Side-chain swaps in a minibinder against a YkgJ family protein

The target was a YkgJ family cysteine cluster protein from Planctomycetota.

Target sequence: MTPKPWYDNGLRFSCTRCGNCCRTHGDHAYIYLAEGDVEAIASHLGLSRARFLTEHCDIEEGWIVLRGTKPDCPFLAAEGGCSIYAVRPRQCASWPFWEENLERARWEGPVSEICPGIGRGPLTSAAEAERIARETEEWYGEESSLRRERRRERRRERED

Starting minibinder: GPIYEQKGLKPSERALERVEAIQEKHGPDVAAVLPKLNDDTLLVMIINRKGRVIDAREIPLNQ

The two are predicted to dock like this:
């Protein structure tokens, strides 16, 4: 029998739309886009996928990422919060329930320092918090063609 | 330049020829990146050395 987690009775969280995660990305180098994020955000903005990719995206670490998110995400609104909240990237929508954030020291320290909604609002059960964290970790671990596969290079004319 | 494609994507030879033609228009210092976004089309992204997407097109996956 494994020990019960420190959050066995659940974790309270409510998004206050403060926009702090748009500035820090929860310690990620980039805002990474899932396959569905490209379509959803492009449609929300009234852009084709191609235009969204050329206007708003870069390729980093084998991922499609939002361009220009440092220091602040370009979708951080002047009034605070994300201007595309309804179609937030999967990374942003799953915050704060990431596997690393479920450690007590992180939840009560740096996560709470970023996010004023920690400890407030509705109770998320331990099972639900763990489900979100597991699914997010599985997503980051998926085989992304952009990081892992090289199809071909042009054949060189002379010997290597 | 290099062509990177998502594992399991199986573009036809004709589709790959179109990718190469698109890539050639941008010169030697670009890469083509082929993510798998759906089963019907091949999304072709052209990226520069900084990783910026500078062109993107959708072509039929198996033509």
């Amino acid at each position: 029998m494994t020990p019960k987690p420190w959050y066995d009775n659940g974790l309270r969280f409510s998004c206050t739309r403060c926009g702090n995660c748009c500035r820090t990305h929860g310690d990620h180098a980039y805002i990474y886009l899932a396959e569905g994020d490209v379509e959803a955000i492009a449609s929300h903005l009234g852009l084709s996928r191609a235009r969204f990719l050329t206007e708003h995206c870069d390729i980093e670490e084998g991922w499609i990422v939002l361009r220009g998110t440092k220091p602040d995400c370009p979708f951080l609104a002047a009034e605070g919060g994300c201007s595309i909240y309804a179609v937030r990237p999967r990374q942003c929508a799953s915050w704060p329930f990431w596997e690393e954030n479920l450690e007590r020291a992180r939840w009560e320290g740096p996560v709470s320092e970023i996010c004023p909604g920690i400890g407030r609002g509705p109770l998320t059960s331990a099972a639900e918090a763990e489900r979100i964290a597991r699914e997010t970790e599985e997503w980051y671990g998926e085989e992304s063609s952009l990081r892992r596969e090289r199809r071909r290079e042009r054949r060189r004319e002379r010997e290597d | 330049g290099p062509i990177y494609e998502q594992k399991g994507l199986k573009p036809s030879e004709r589709a790959l020829e179109r990718v190469e033609a698109i890539q050639e228009k941008h010169g030697p210092d670009v890469a083509a990146v082929l993510p798998k976004l759906n089963d019907d089309t091949l999304l072709v992204m052209i990226i520069n050395r900084k990783g910026r997407v500078i062109d993107a097109r959708e072509i039929p996956l198996n033509q």

Nothing here was measured; all structures and outcomes were computed predictions.

Candidate 1 changed the binder's proline 2 to glycine, lysine 7 to methionine and arginine 52 to aspartate, and was predicted to weaken binding greatly. It could not be placed reliably on the target. Arg52 had formed a salt bridge with target Asp58 while lying against target Arg67. An aspartate might have suited Arg67 but repelled Asp58. The starting design remained the baseline.

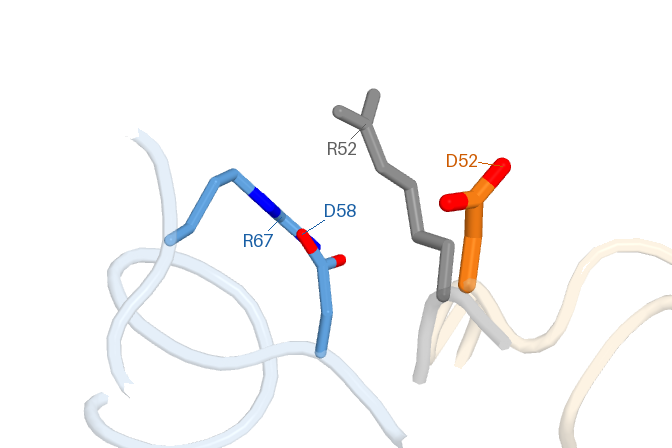
Arginine 52 to aspartate, with the old side chain gray, the new one orange, and target Asp58 and Arg67 blue. Dashes in these pictures mark polar contacts in a single prediction; the text counts only contacts that most of the models share.

Candidate 2, with glutamate 5 to histidine, proline 11 to aspartate and leucine 37 to tyrosine, was a poorer predicted binder. Tyr37 gained a hydrogen bond to target Arg49, which leucine had only grazed. However, the binder shifted, parting its Val33 from target Leu146 and breaking the salt bridge from its Arg52 to target Asp58. Those losses may have outweighed the gain.

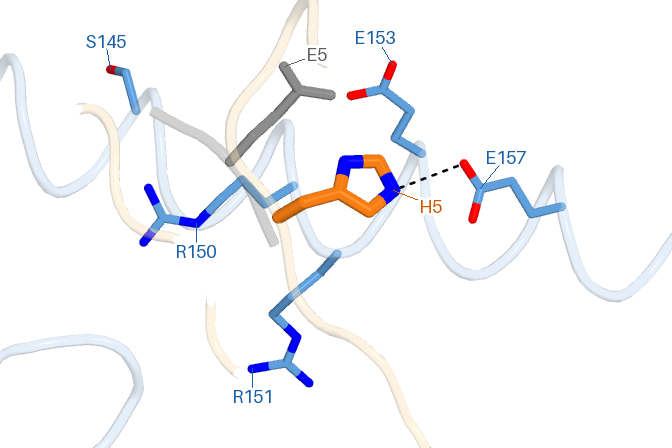
Glutamate 5 to histidine, near target Ser145, Arg150, Glu153 and Glu157.

Swapping glutamate 5 to alanine, isoleucine 47 to phenylalanine and arginine 52 to lysine in candidate 3 was predicted to diminish binding. Phe47 rested on target Ile59 as isoleucine had. Lys52 stayed beside the positive target Arg67 but lacked the bridge to target Asp58, perhaps leaving repulsion without its former compensation.

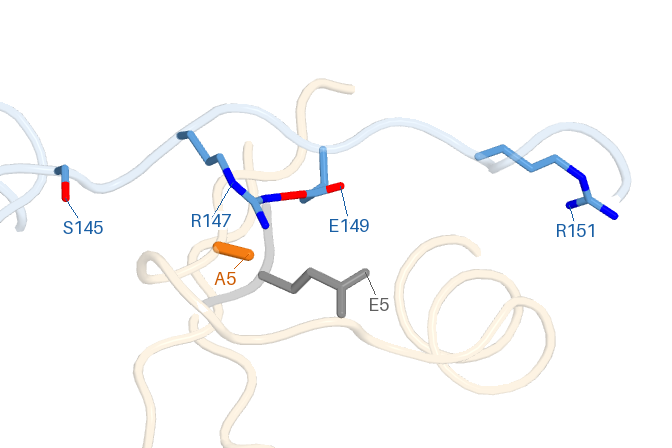
Glutamate 5 to alanine, with target Ser145, Arg147, Glu149 and Arg151.

Candidate 4 combined isoleucine 3 to lysine, tyrosine 4 to phenylalanine and glutamate 5 to proline. Predicted binding weakened sharply, and no dependable complex emerged. Ile3 had leaned on target Arg152, and Tyr4 on target Glu149. Lysine could have repelled that arginine, while proline, which lacks a backbone amide hydrogen, could have disrupted the binder's first strand.

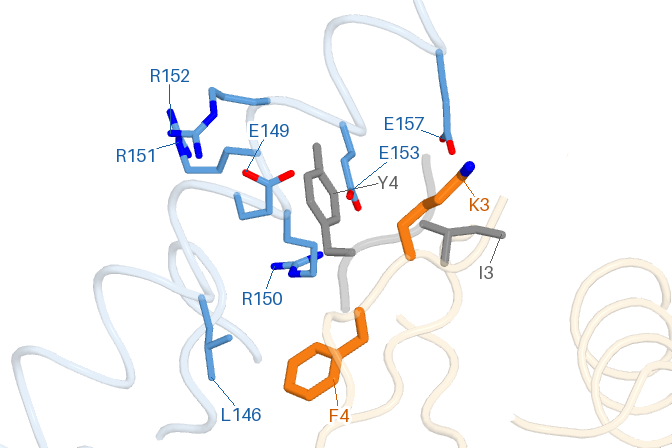
Isoleucine 3 to lysine and tyrosine 4 to phenylalanine, near target Glu149 and Arg152.

Candidate 5 carried leucine 37 to isoleucine, isoleucine 47 to asparagine and glutamate 58 to proline, and was a much poorer predicted binder. Its placement was uncertain. The swaps put a polar group where Ile47 had met the hydrophobic target Ile59, and removed the charge that paired binder Glu58 with target Arg49. Either could have mattered, as could proline within a strand.

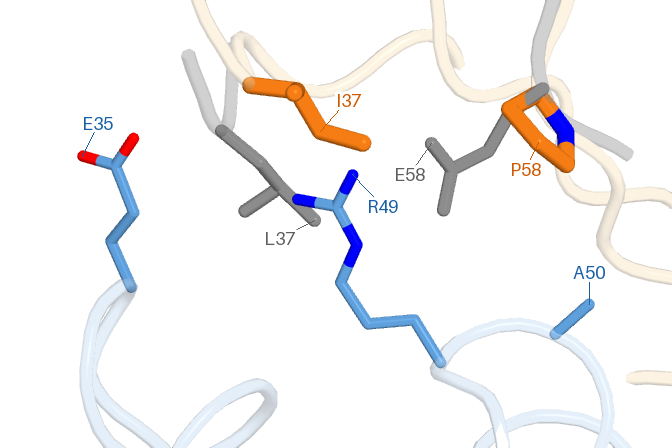
Leucine 37 to isoleucine and glutamate 58 to proline, overlaid on the earlier pose beside target Glu35, Arg49 and Ala50.

In candidate 6, leucine 16 to aspartate, glutamate 24 to glutamine and glycine 51 to asparagine were together predicted to diminish binding severely. No convincing arrangement was found. Neutral glutamine could not preserve Glu24's salt bridge to target Arg154. Gly51 had made a backbone hydrogen bond with target Ile59, possibly using a loop shape that glycine adopts most easily.

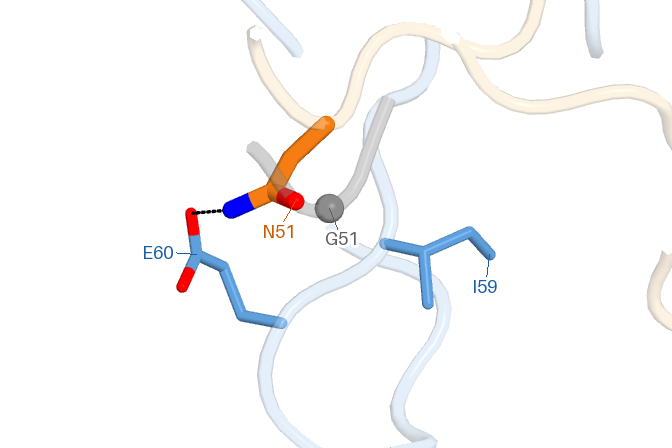
Glycine 51 to asparagine, beside target Ile59 and Glu60.

Candidate 7 took methionine 45 to tryptophan, valine 53 to lysine and alanine 56 to isoleucine. It was a far poorer predicted binder, with no settled position on the target. All three original side chains had touched target Leu53, and Met45 and Val53 also met target Ile59. This hydrophobic patch probably could not accommodate the extra bulk, the charge, or both.

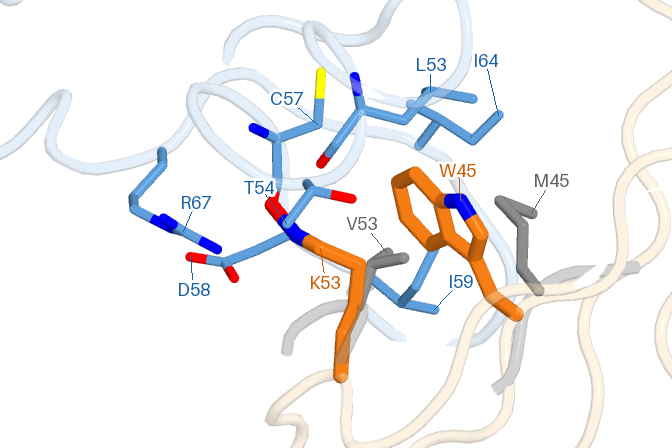
Valine 53 to lysine and methionine 45 to tryptophan, around target Leu53, Ile59 and Ile64.

Candidate 8 changed glutamate 20 to proline, glycine 51 to serine and glutamate 58 to leucine, which was predicted to weaken binding greatly. The complex was too uncertain to interpret. The two glutamates had formed salt bridges with target Arg152 and Arg49, respectively. Besides removing these, the swaps risked kinking the binder's helix and straining its glycine loop.

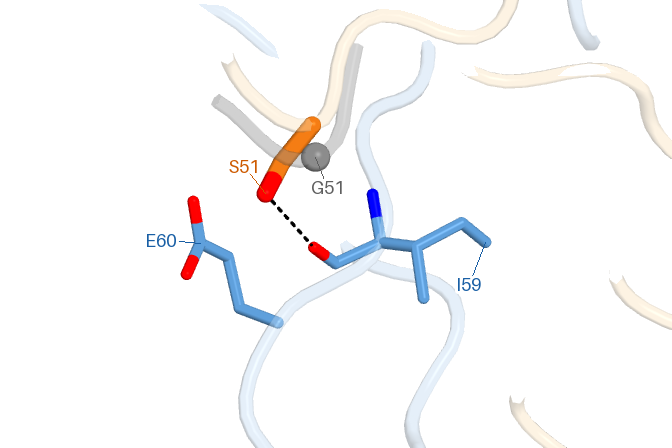
Glycine 51 to serine, beside target Ile59 and Glu60.

With leucine 16 to aspartate, arginine 52 to aspartate and valine 53 to lysine, candidate 9 was a much poorer predicted binder. It found no reliable fit. Leu16 had been peripheral, so the loop offered the likelier explanation: aspartate replaced the partner of target Asp58, and a long charged chain replaced the valine nestled against target Leu53 and Ile59.

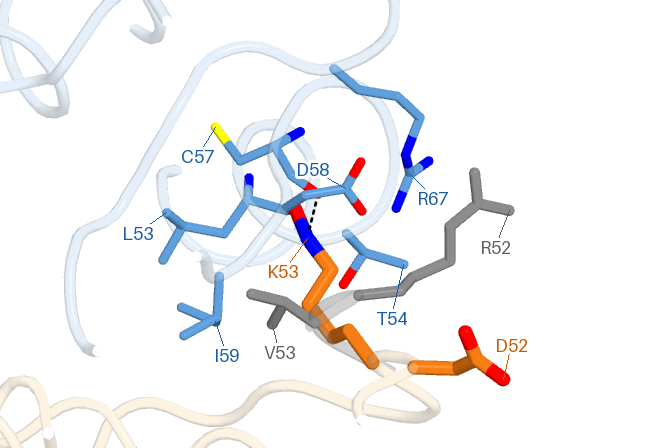
Valine 53 to lysine and arginine 52 to aspartate, with target Leu53, Asp58, Ile59 and Arg67.

Candidate 10 introduced glutamate 5 to leucine, glutamine 6 to glutamate and leucine 37 to histidine, and was predicted to boost binding. New backbone hydrogen bonds joined binder Leu5 to target Arg147 and binder Ile3 to target Glu149, suggesting strand-like pairing. Position 6 traded a hydrogen bond with target Ser145 for contact with target Ser144, and His37 hydrogen-bonded to target Arg49. No swap was isolated, and all three entered the new baseline.

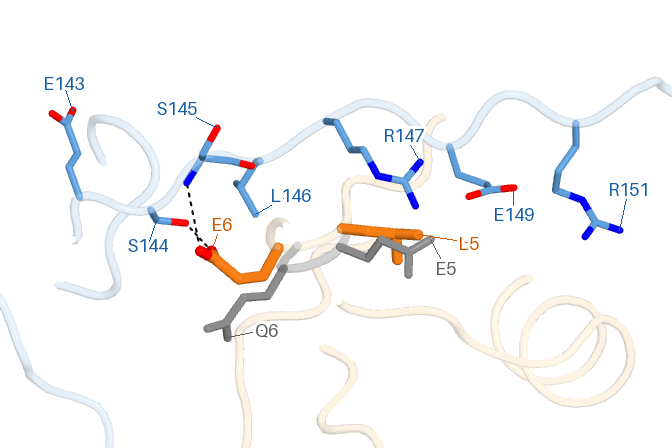
Glutamate 5 to leucine and glutamine 6 to glutamate, along target Ser144, Ser145, Arg147 and Glu149.

Candidate 11 changed glutamate 13 to lysine, aspartate 29 to arginine and histidine 37 to leucine. Predicted binding diminished. In the baseline, Glu13 had formed salt bridges with target Arg151 and Arg154; lysine made no lasting contact, plausibly because it was repelled. Leu37 still touched target Arg49 but without the hydrogen bond, while position 29 stayed out of the interface.

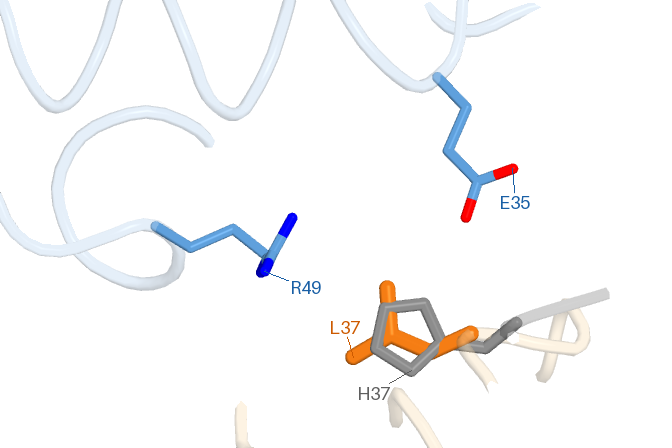
Histidine 37 to leucine near target Glu35 and Arg49, with the old binder overlaid on the new pose.

Glutamate 6 to valine, glutamate 20 to proline and aspartate 39 to isoleucine made candidate 12 a far poorer predicted binder. Its position was unresolved. Glu6 had touched target Ser144, and Glu20 had paired with target Arg151. As in candidate 8, proline at position 20 removed a charge and may have distorted the helix.

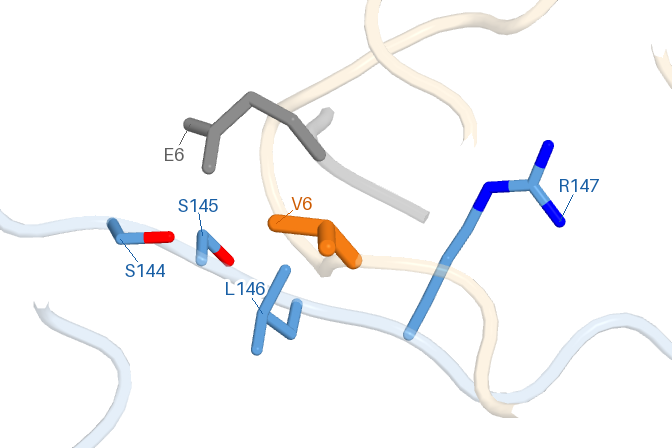
Glutamate 6 to valine, overlaid on the earlier pose beside target Ser144 through Arg147.

Candidate 13 combined lysine 7 to proline, proline 35 to leucine and histidine 37 to leucine, and was predicted to strengthen binding greatly. The binder shifted. Where Lys7 had made a backbone hydrogen bond with target Ser145, Pro7 sat against target Leu146 and Glu149. Binder Tyr4 reached target Arg150, while binder Pro2 and Ile3 lost contacts.

Leu35 only brushed the target, and Leu37 lay against target Arg49. Proline may have stiffened the loop at position 7, and its removal from position 35 may have steadied that strand, but the contacts did not fully explain so large a gain. This candidate became the baseline.

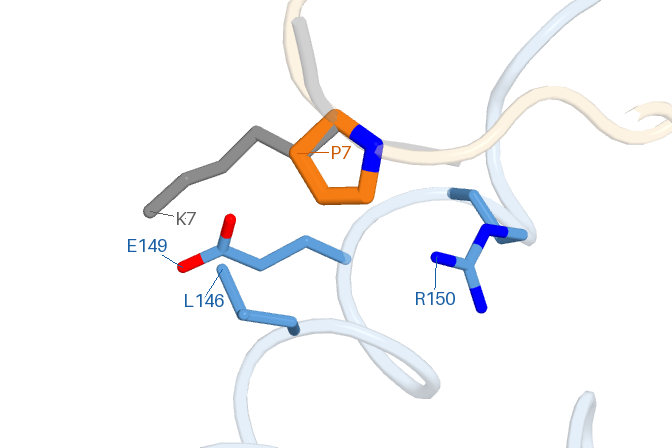
Lysine 7 to proline near target Leu146, Glu149 and Arg150, with the old binder overlaid on the new pose.

Candidate 14, carrying leucine 5 to glutamine, arginine 52 to glutamate and glutamate 58 to tyrosine, was predicted to diminish binding sharply. It docked differently. Tyr58 hydrogen-bonded to the backbone of target Leu33 and Ile64, replacing the salt bridge to target Arg49. Position 5 left target Glu153, and position 52 left target Arg67. The tyrosine's new contacts apparently did not make up for the lost arrangement.

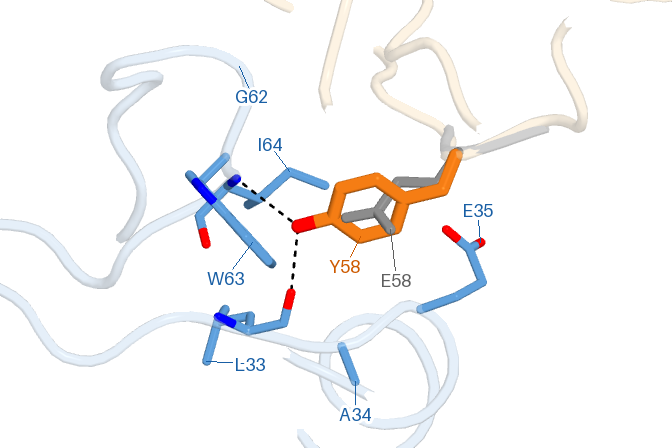
Glutamate 58 to tyrosine near target Leu33, Glu35, Trp63 and Ile64, with the old binder overlaid on the new pose.

Candidate 15 swapped proline 7 to tryptophan, glutamate 20 to aspartate and glutamate 58 to tyrosine. It was a much poorer predicted binder and yielded no trustworthy complex. Tryptophan may not have fitted where proline met target Leu146, and the shorter aspartate may have fallen short of target Arg156, Glu20's partner in this baseline. Tyrosine again removed the charge facing target Arg49.

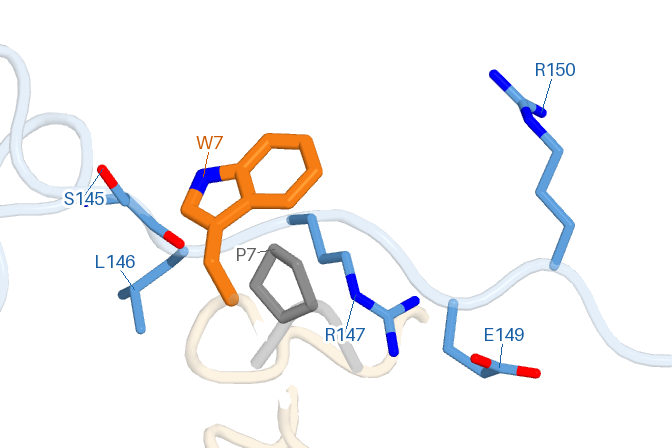
Proline 7 to tryptophan, near target Leu146, Glu149 and Arg150.

In candidate 16, leucine 5 to tyrosine, glutamate 13 to arginine and leucine 37 to valine were predicted to weaken binding. Tyr5 only skimmed target Arg150, whereas leucine had rested on target Glu153. Position 13 lost its faint contact with target Arg156, perhaps through charge repulsion. Val37 kept the contact with target Arg49.

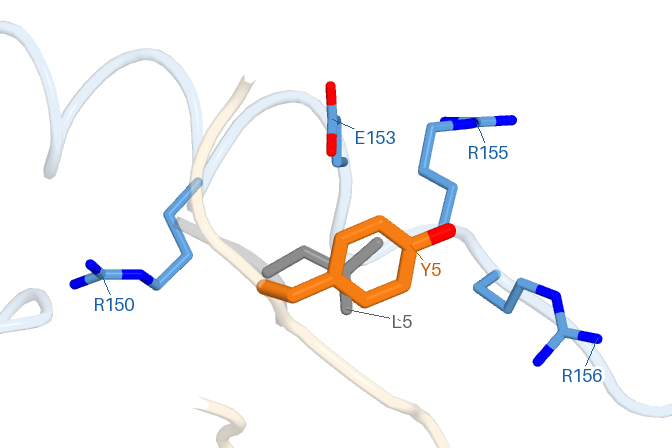
Leucine 5 to tyrosine, with target Arg150, Glu153, Arg155 and Arg156.

The best design overall was candidate 13, a far better predicted binder than the start, with a confidently modelled interface. It retained glutamate 5 to leucine, glutamine 6 to glutamate, lysine 7 to proline and proline 35 to leucine; position 37 had returned to its original leucine.

Final sequence: GPIYLEPGLKPSERALERVEAIQEKHGPDVAAVLLKLNDDTLLVMIINRKGRVIDAREIPLNQ

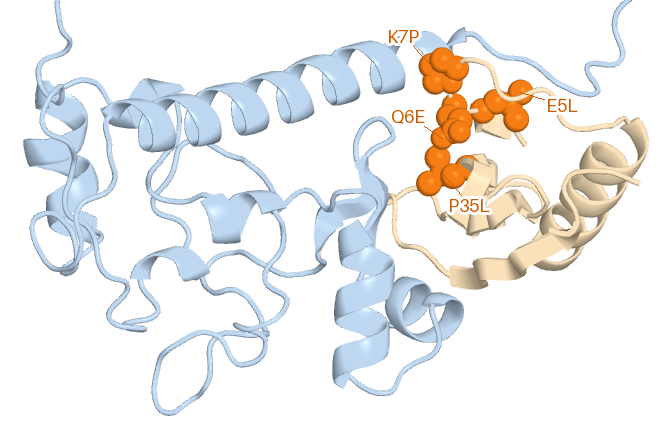
The final complex, with the target pale blue, the binder pale orange and side chains that differ from the start as orange spheres.

The predictions favored a binder that covered target Leu53, Ile59 and Ile64 with small to medium hydrophobic side chains, here Leu43, Met45, Ile47, Val53 and Ala56. Binder Gly51 and Val53 added backbone hydrogen bonds. Every candidate that replaced binder Arg52 fared worse, although its salt bridge was absent from the final model. Target Arg49 was served by an acid at binder position 58, with leucine at 37 sufficient alongside it.

Along the target's arginine-rich tail, the favored binder offered Tyr4, Leu5 and Pro7 for packing and Glu20 for charge pairing. The predictions disfavored candidates that added bulk or charge at the hydrophobic patch, replaced binder Gly51, put proline in a strand or helix, or turned positive side chains toward the tail. Because swaps always came in groups, these preferences for individual positions remained inferences.